Substitutions in a minibinder against a Bro-N domain-containing protein

Target, a Bro-N domain-containing protein or one domain of it: MSKINFDDYNFEVISVETTGSYLLTLNKNSLTFDKSIAEALGYTSHVKPLLDRENKVFAIQACKANSLKSIPFSKPESQQKGSIKMQYGAIRNILRSLMGDKWKEEMRYQFKGDLIPDKKAMIFELEKFEELLPFISRNTK

Starting binder: MKYSPKEKELIEIIEEFIDDLLDLFFGDPNVYPSDGGKLNFEDKDQRDFLEEMMEEFIYKVRRVLSQ

Modelled complex:
Amino acid sequence: MSKINFDDYNFEVISVETTGSYLLTLNKNSLTFDKSIAEALGYTSHVKPLLDRENKVFAIQACKANSLKSIPFSKPESQQKGSIKMQYGAIRNILRSLMGDKWKEEMRYQFKGDLIPDKKAMIFELEKFEELLPFISRNTK
Amino acid sequence: MKYSPKEKELIEIIEEFIDDLLDLFFGDPNVYPSDGGKLNFEDKDQRDFLEEMMEEFIYKVRRVLSQ
């Protein structure tokens, strides 16, 4: 059998990125940030919610708790077992108003985030949405 | 360690639901419809948030049980 020499190859180390789903879901009564978003932002306790109305881009950026207009976000890593779910009606209303007739009131909308590591931020292109059915579609008020 | 994979998934769903309940009761009122450890069923925001939590929980449990 021929002798295989490891050094005869041109190996490069491949990066196995921990590619989180980075899903933000707009529900009727909440915003849900997938746990992978919290992990990517270092389980930051607070974020600034940011909106570019012209480009229809929502973002969150890690910040300190005493930052002006910051909102609570993640628990510490040991305590953050799942997604971050916020009631946060003002943000939900702003996003639905911005998107207007493109979004139906009864439906849920999901976005894949894009991490900006050097800014400790995640951006969500609102026009790149996936429309989801309600959790339970039988019961409308 | 002694739980089946399906039971482990159910435990995670239950733990997430419990965390959401704690946030509803004791969370920052700027981001949750909390009232300092009190439930007020006259508060529409609390009822709607809780109802959605329950619907999502049932949805997740049904998925696990159907696999």

All structures and binding effects described here are computed, not measured.

1. The first mutant is D19Y+V31D+P33I. Binder D19 grazes target K81. In the binder loop, V31 rests on target P72, M86 and Y88 and pairs its backbone with Q87, which P33 also touches. The modelled interface is plausibly about as stable as before, so the starting design stays. D31 keeps only P72, I33 hardly reaches Q87 and Y19 has no steady partner, but a new salt bridge from binder D20 to target K85 may compensate.

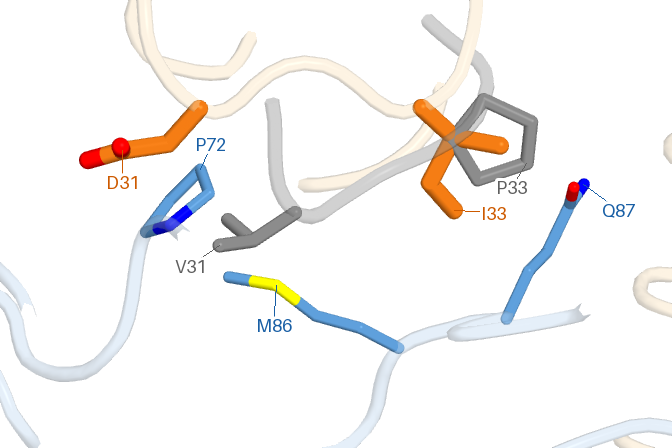
V31D and P33I near target P72, M86 and Q87, with old side chains gray, new ones orange and target residues blue. In every panel, a dashed line is a polar contact in that particular model; the text follows the consensus of the predictions, so the two can differ.

2. D45R+E52D+E55Q alters the binder's second helix. D45 skims target Q87 and E55 lies against I136, while E52 touches N27, N29 and F135 and hydrogen-bonds to the K28–S30 backbone and the S30 side chain. The mutant is a major predicted setback for binding. No reliable pose emerges. Aspartate may be too short to serve that target loop, though the other substitutions could contribute.

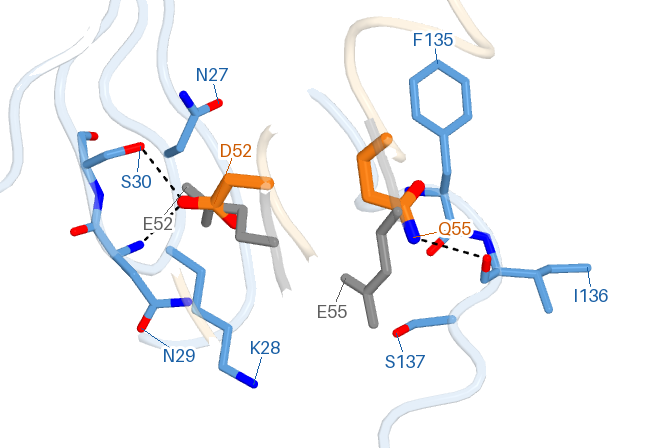
E52D and E55Q with target N27–S30, F135 and I136.

3. In M53K+E56A+R62N, also on the second helix, the old M53 and R62 only brush target K85 and I136, whereas E56 bridges to K85 and touches F135. Together these substitutions are predicted to destabilize the complex severely. The binder cannot be placed with confidence. Plausibly, alanine leaves K85 and F135 uncovered while the new lysine repels K85.

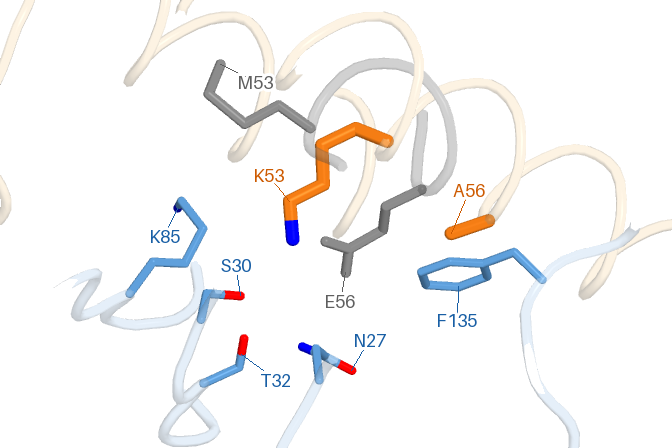
E56A and M53K with target K85 and F135.

4. V31R alone replaces the loop valine that contacts target P72, M86, Q87 and Y88. The predicted interface is more stable, making this the best design so far. R31 still lies against P72 and M86 and adds a hydrogen bond to the F73 backbone, and binder D20 bridges to target K85. Arginine probably suits this spot because its long stem can pack while its tip donates to a carbonyl.

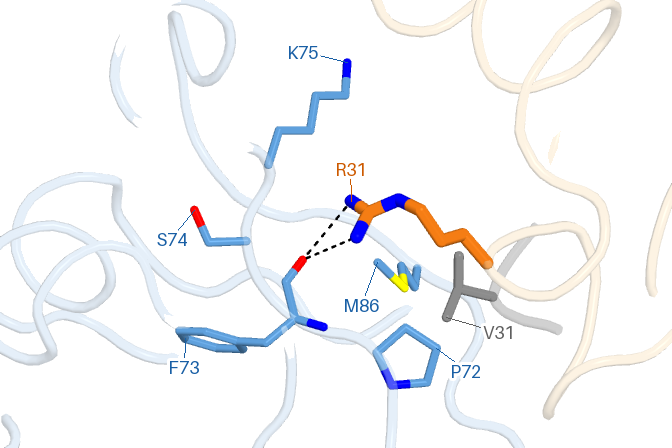
V31R beside target P72–K75 and M86.

5. D20E+D23Q+E52L+Y59F spans both helices. Binder D20 and D23 form salt bridges with target K85 and K75, E52 holds the K28–S30 loop, and Y59 rests on F135. Expected binding suffers badly, and no credible pose is found. Leucine cannot make the hydrogen bonds of E52 and glutamine lacks the charge of D23, so either loss could be responsible.

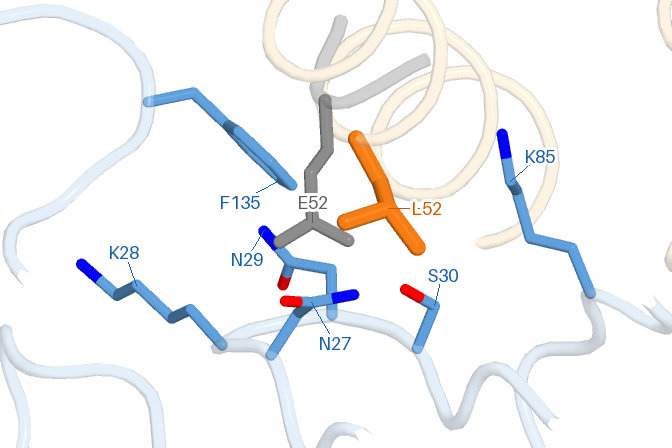
E52L overlaid on the earlier pose, with target N27–S30 and F135.

6. Next comes Y32V+P33L+S34E+E51I. In the binder loop, Y32 grazes target K85 and M86, P33 touches Q87, and S34 has no steady partner; helical E51 skims R138. The combination is predicted to stabilize the complex and is carried forward. V32 pairs its backbone with Q87, L33 lies on that residue, and E34 contacts Y88 while hydrogen-bonding to the backbone of G89 and A90. I51 makes no lasting contact. The loop seems better fastened along the target strand, with the glutamate probably accepting bonds from amides in the helix beyond it.

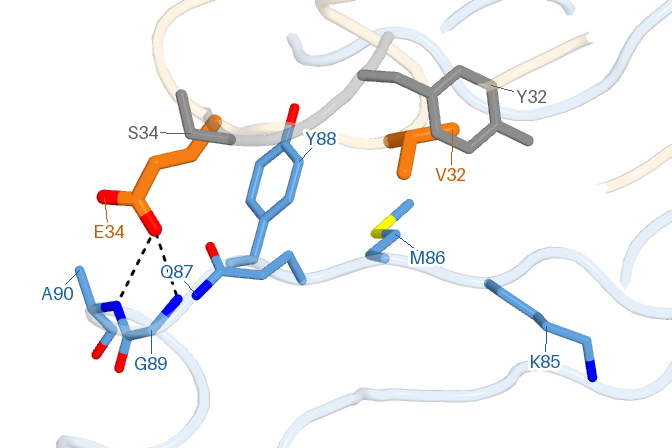
S34E and Y32V along target K85–A90.

7. D45E lengthens a second-helix acid that only brushes target Q87. The modelled interface is about as stable as before, and the substitution is not kept. E45 is just as peripheral, which probably explains the indifference, although binder R31 loses its packing on target F73.

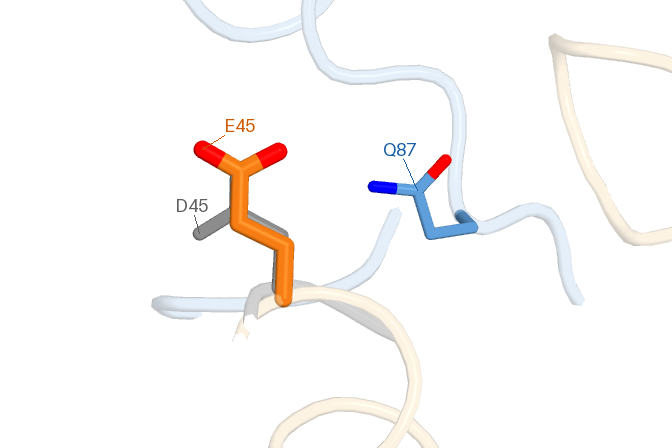
D45E near target Q87.

8. In E16H+L33I+E34L+Y59W, the old first-helix E16 touches target G82 and bonds to the S83 backbone. Binder L33 rests on Q87, E34 engages Y88–A90, and Y59 lies on F135. The mutant is a predicted setback. H16 and L34 lose their predecessors' hydrogen bonds, while W59 keeps F135. Binder I33 and D35 make new bonds to the target strand around Q87, apparently too little to replace the two glutamates and the lost contacts of binder N30 and R31.

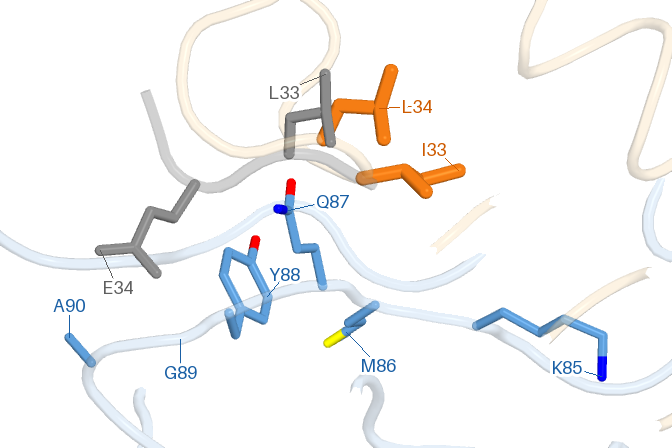
L33I and E34L along target K85–A90.

9. D23E+R31T+E56S changes the binder acids paired with target K75 and K85, along with the arginine now lying over P72, F73 and K75. The computed complex is destabilized. E23 preserves the K75 bridge, but T31 scarcely reaches P72, and S56 touches only F135. The shorter side chains at 31 and 56 are the likely cost, even though binder E16 picks up a bridge to K85.

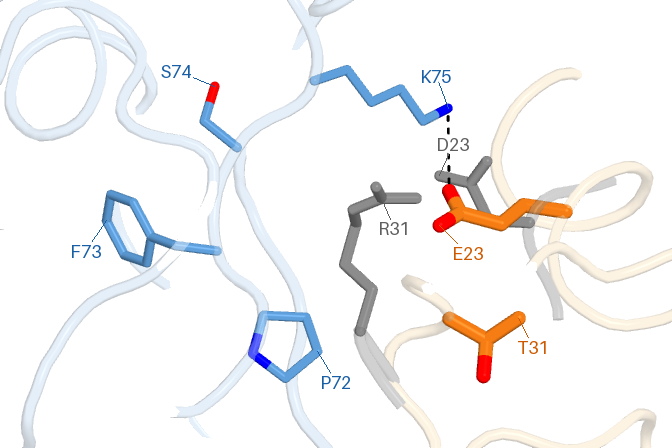
R31T and D23E beside target P72–K75.

10. F49L+E52F+R62A returns to the second helix, where F49 sits against target S30, M86 and Q87, E52 bonds to the K28–S30 loop, and R62 grazes I136. The interface is predicted to be far less stable, with no dependable pose. A phenyl ring at 52 offers that polar loop no hydrogen bonds, and leucine may fill the space at 49 less well.

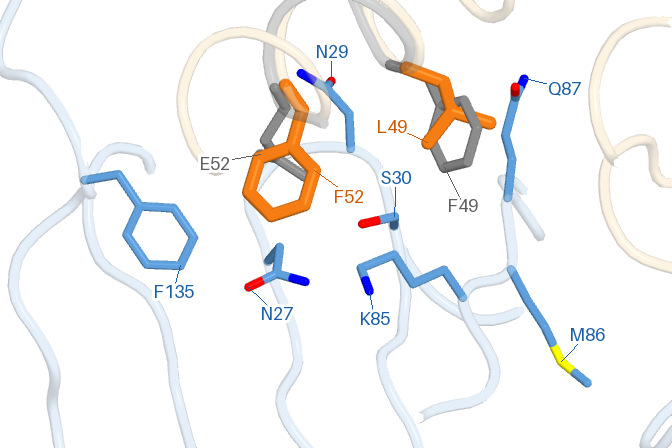
E52F and F49L with target N27, N29, S30, M86, Q87 and F135.

11. E52H+E55Y+Y59I replaces a stripe along the same helix: E52 at target K28–S30, E55 on I136 and bridged to R138, and Y59 on F135. For predicted binding this is a large step backward. The pose is too uncertain to read contacts from, but removing both carboxylates plausibly sacrifices the loop hydrogen bonds and the salt bridge together.

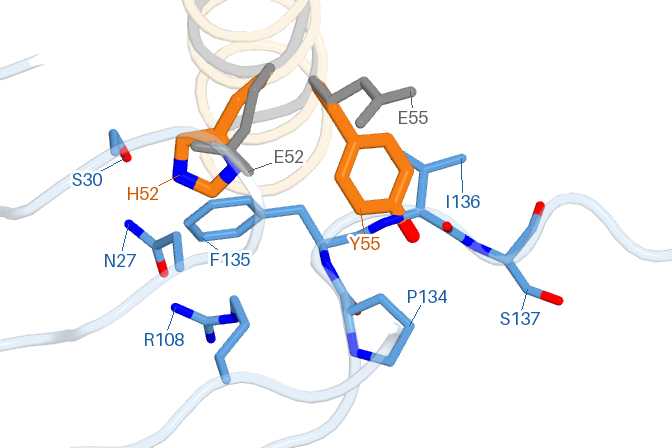
E52H and E55Y overlaid on the earlier pose, with target N27, S30, F135 and I136.

12. In E16Q+N30K+E52D+Y59R, binder E16 starts at target G82 and S83, binder N30 at P72 and Y88, E52 at the K28–S30 loop, and Y59 at F135. The modelled complex is strongly destabilized. Q16 retains its contacts, but K30 barely holds on. D52 still bonds to target N29 and S30, yet loses N27, F135 and the backbone of K28 and S30, suggesting that reach matters as well as charge. R59 gains a bond to the target P134 backbone but sits near R108, which probably repels it.

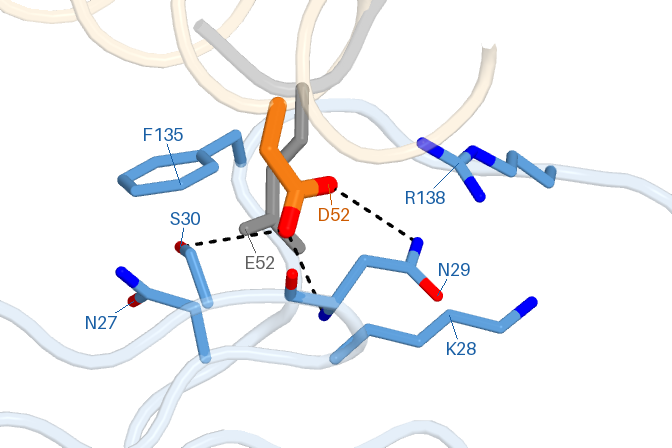
E52D with target N27–S30 and F135.

13. D23E+R31I+D48Y+E56N again alters the binder's bridges to target K75 and K85 and its arginine over P72–K75, plus D48, which skims target N29. The predicted interface is much less stable. E23 keeps its bridge and Y48 settles against N29, but I31 leaves the P72 patch, N56 touches only F135, and binder E16 lets go of G82 and S83. Those losses probably outweigh the new contacts made by binder N30 and V32.

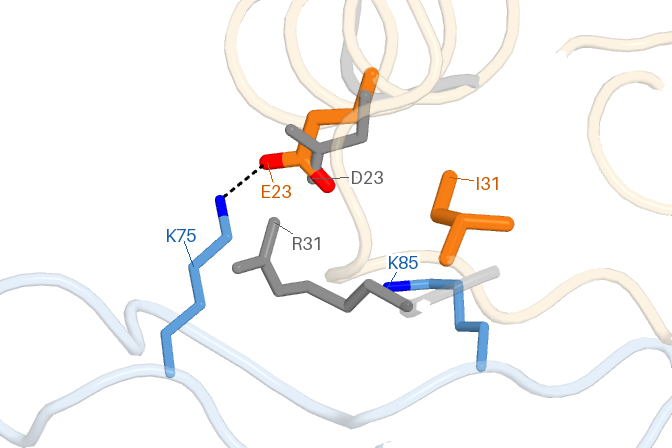
R31I and D23E with target K75 and K85.

14. D19S+D28E+S66E involves peripheral binder residues: D19 grazes target K75 and K81, D28 grazes P72, and S66 has no steady partner. Predicted binding improves, and this becomes the best design so far. S19 hydrogen-bonds to K75 and nestles against K81, while neither new glutamate makes lasting contact. The small hydroxyl side chain may fit better between the lysines, but it is not tested alone, and binder N30 and R31 actually lose contacts.

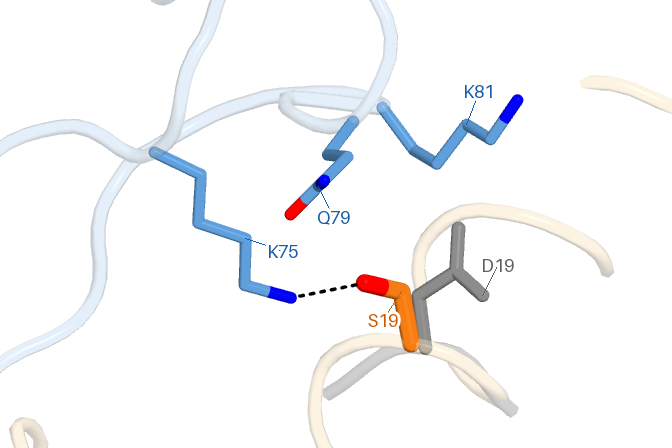
D19S with target K75, Q79 and K81.

15. R31G+E34N+E52D+Y59S shortens the binder side chains that meet target P72 and K75, Y88–A90, K28–S30 and F135, respectively. The complex is predicted to be greatly destabilized, and no trustworthy pose remains. Several attachment points probably weaken at once, so no single substitution can be blamed.

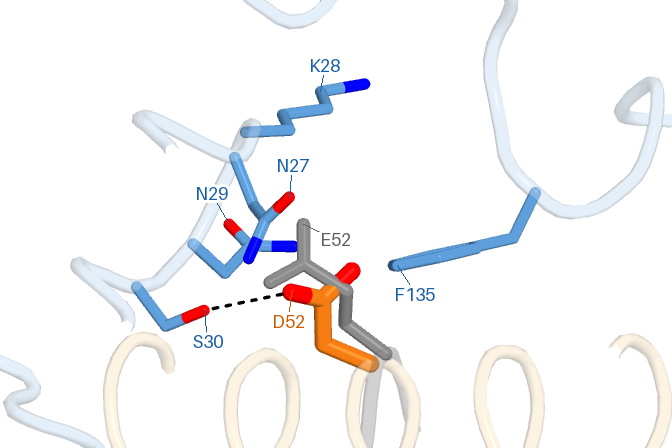
E52D with target N27–S30 and F135.

16. E34V alone replaces the loop glutamate that touches target Y88 and bonds to the G89 and A90 backbone. The modelled interface is less stable. V34 still contacts Y88 but cannot make those hydrogen bonds, and binder E52 slips off target N27. This suggests that the carboxylate at 34 contributes something packing alone does not.

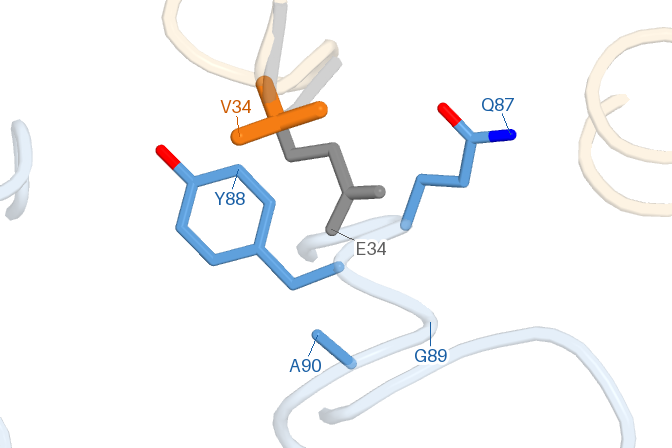
E34V beside target Q87–A90.

17. In F41L+D45E+M54I+E56W, binder F41 and M54 have no steady target contact, D45 skims target Q87, and E56 bridges to K85 and touches F135. The mutant is a predicted improvement and is carried forward. W56 lies against both K85 and F135, binder E16 gains contact with K81, and binder K60 no longer sits near the like charge of K85. The broad indole plausibly makes up for the lost bridge as alanine, serine and asparagine could not. L41, E45 and I54 add no contacts, though effects on the binder's fold remain possible.

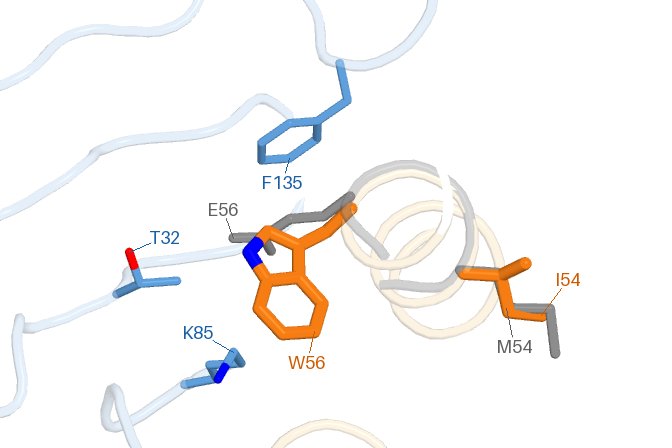
E56W and M54I with target T32, K85 and F135.

18. R31V+V32Y+E34S+W56E restores starting residues at these positions. Beforehand, binder R31 engages target P72, F73 and K75, V32 pairs with Q87, E34 holds Y88–A90, and W56 covers K85 and F135. The computed complex is greatly destabilized. Y32 makes extensive contacts, from target P72 and F73 to the strand around M86, S34 bonds to Q87 and Y88, and E56 regains its bridge. However, V31 only grazes K85, the G89 and A90 bonds vanish, and binder E16 and S19 lose their bonds to K85 and K75. These losses may matter, but the contacts do not fully explain so large a drop.

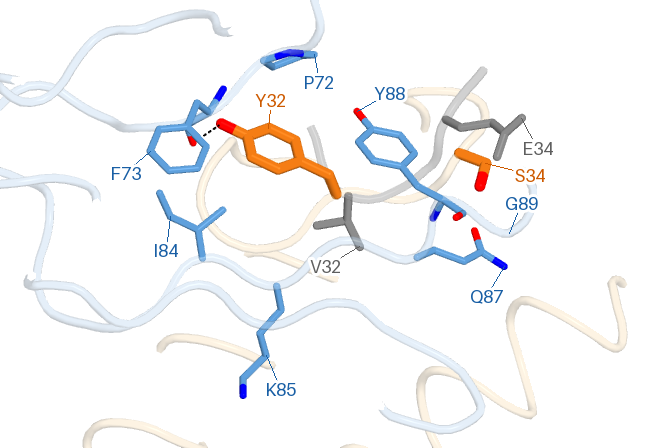
V32Y and E34S with target P72, F73 and I84–G89.

The best design overall is mutant 17, which accumulates the substitutions of mutants 4, 6, 14 and 17. It has a confidently modelled interface and is predicted to bind far better than the starting binder.

Final binder: MKYSPKEKELIEIIEEFISDLLDLFFGEPNRVLEDGGKLNLEDKEQRDFLIEMIEWFIYKVRRVLEQ

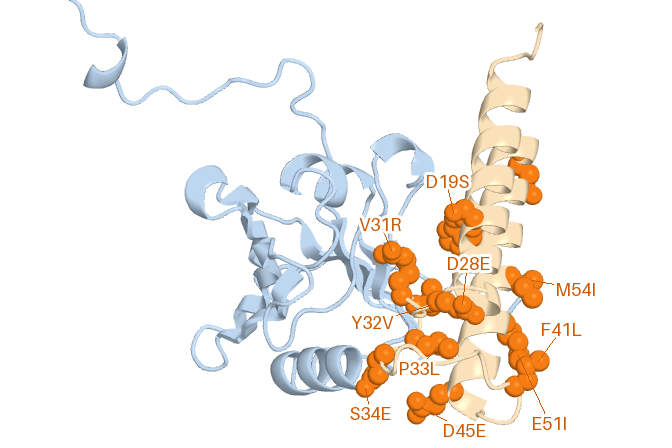
The final complex, with the target pale blue, the binder pale orange and side chains that differ from the start as orange spheres.

The predictions favor a binder whose first helix meets the target's lysines with acidic and small polar side chains: E16 and D20 at K85, and S19 and D23 at K75. In the binder loop, they favor a long hydrogen-bond donor, R31, over target P72–K75, backbone pairing from V32 to Q87 with L33 packed alongside, and a glutamate at 34 for the G89–A90 backbone. Positions 31 and 34 have the cleanest evidence, since each was also changed alone.

On the second helix, the predictions favor E52 reaching into the target's K28–S30 loop. Every mutant that replaces it, even with aspartate, fares far worse, although always alongside other substitutions. Around it, binder F49 covers target S30, M86 and Q87, W56 and Y59 lie on F135, and E55 and I58 meet I136, with E55 also bridging to R138. The changes to avoid appear to be shortening 31, 52 or 56, making 34 or 52 hydrophobic, and bringing positive charge close to target K85 or R108.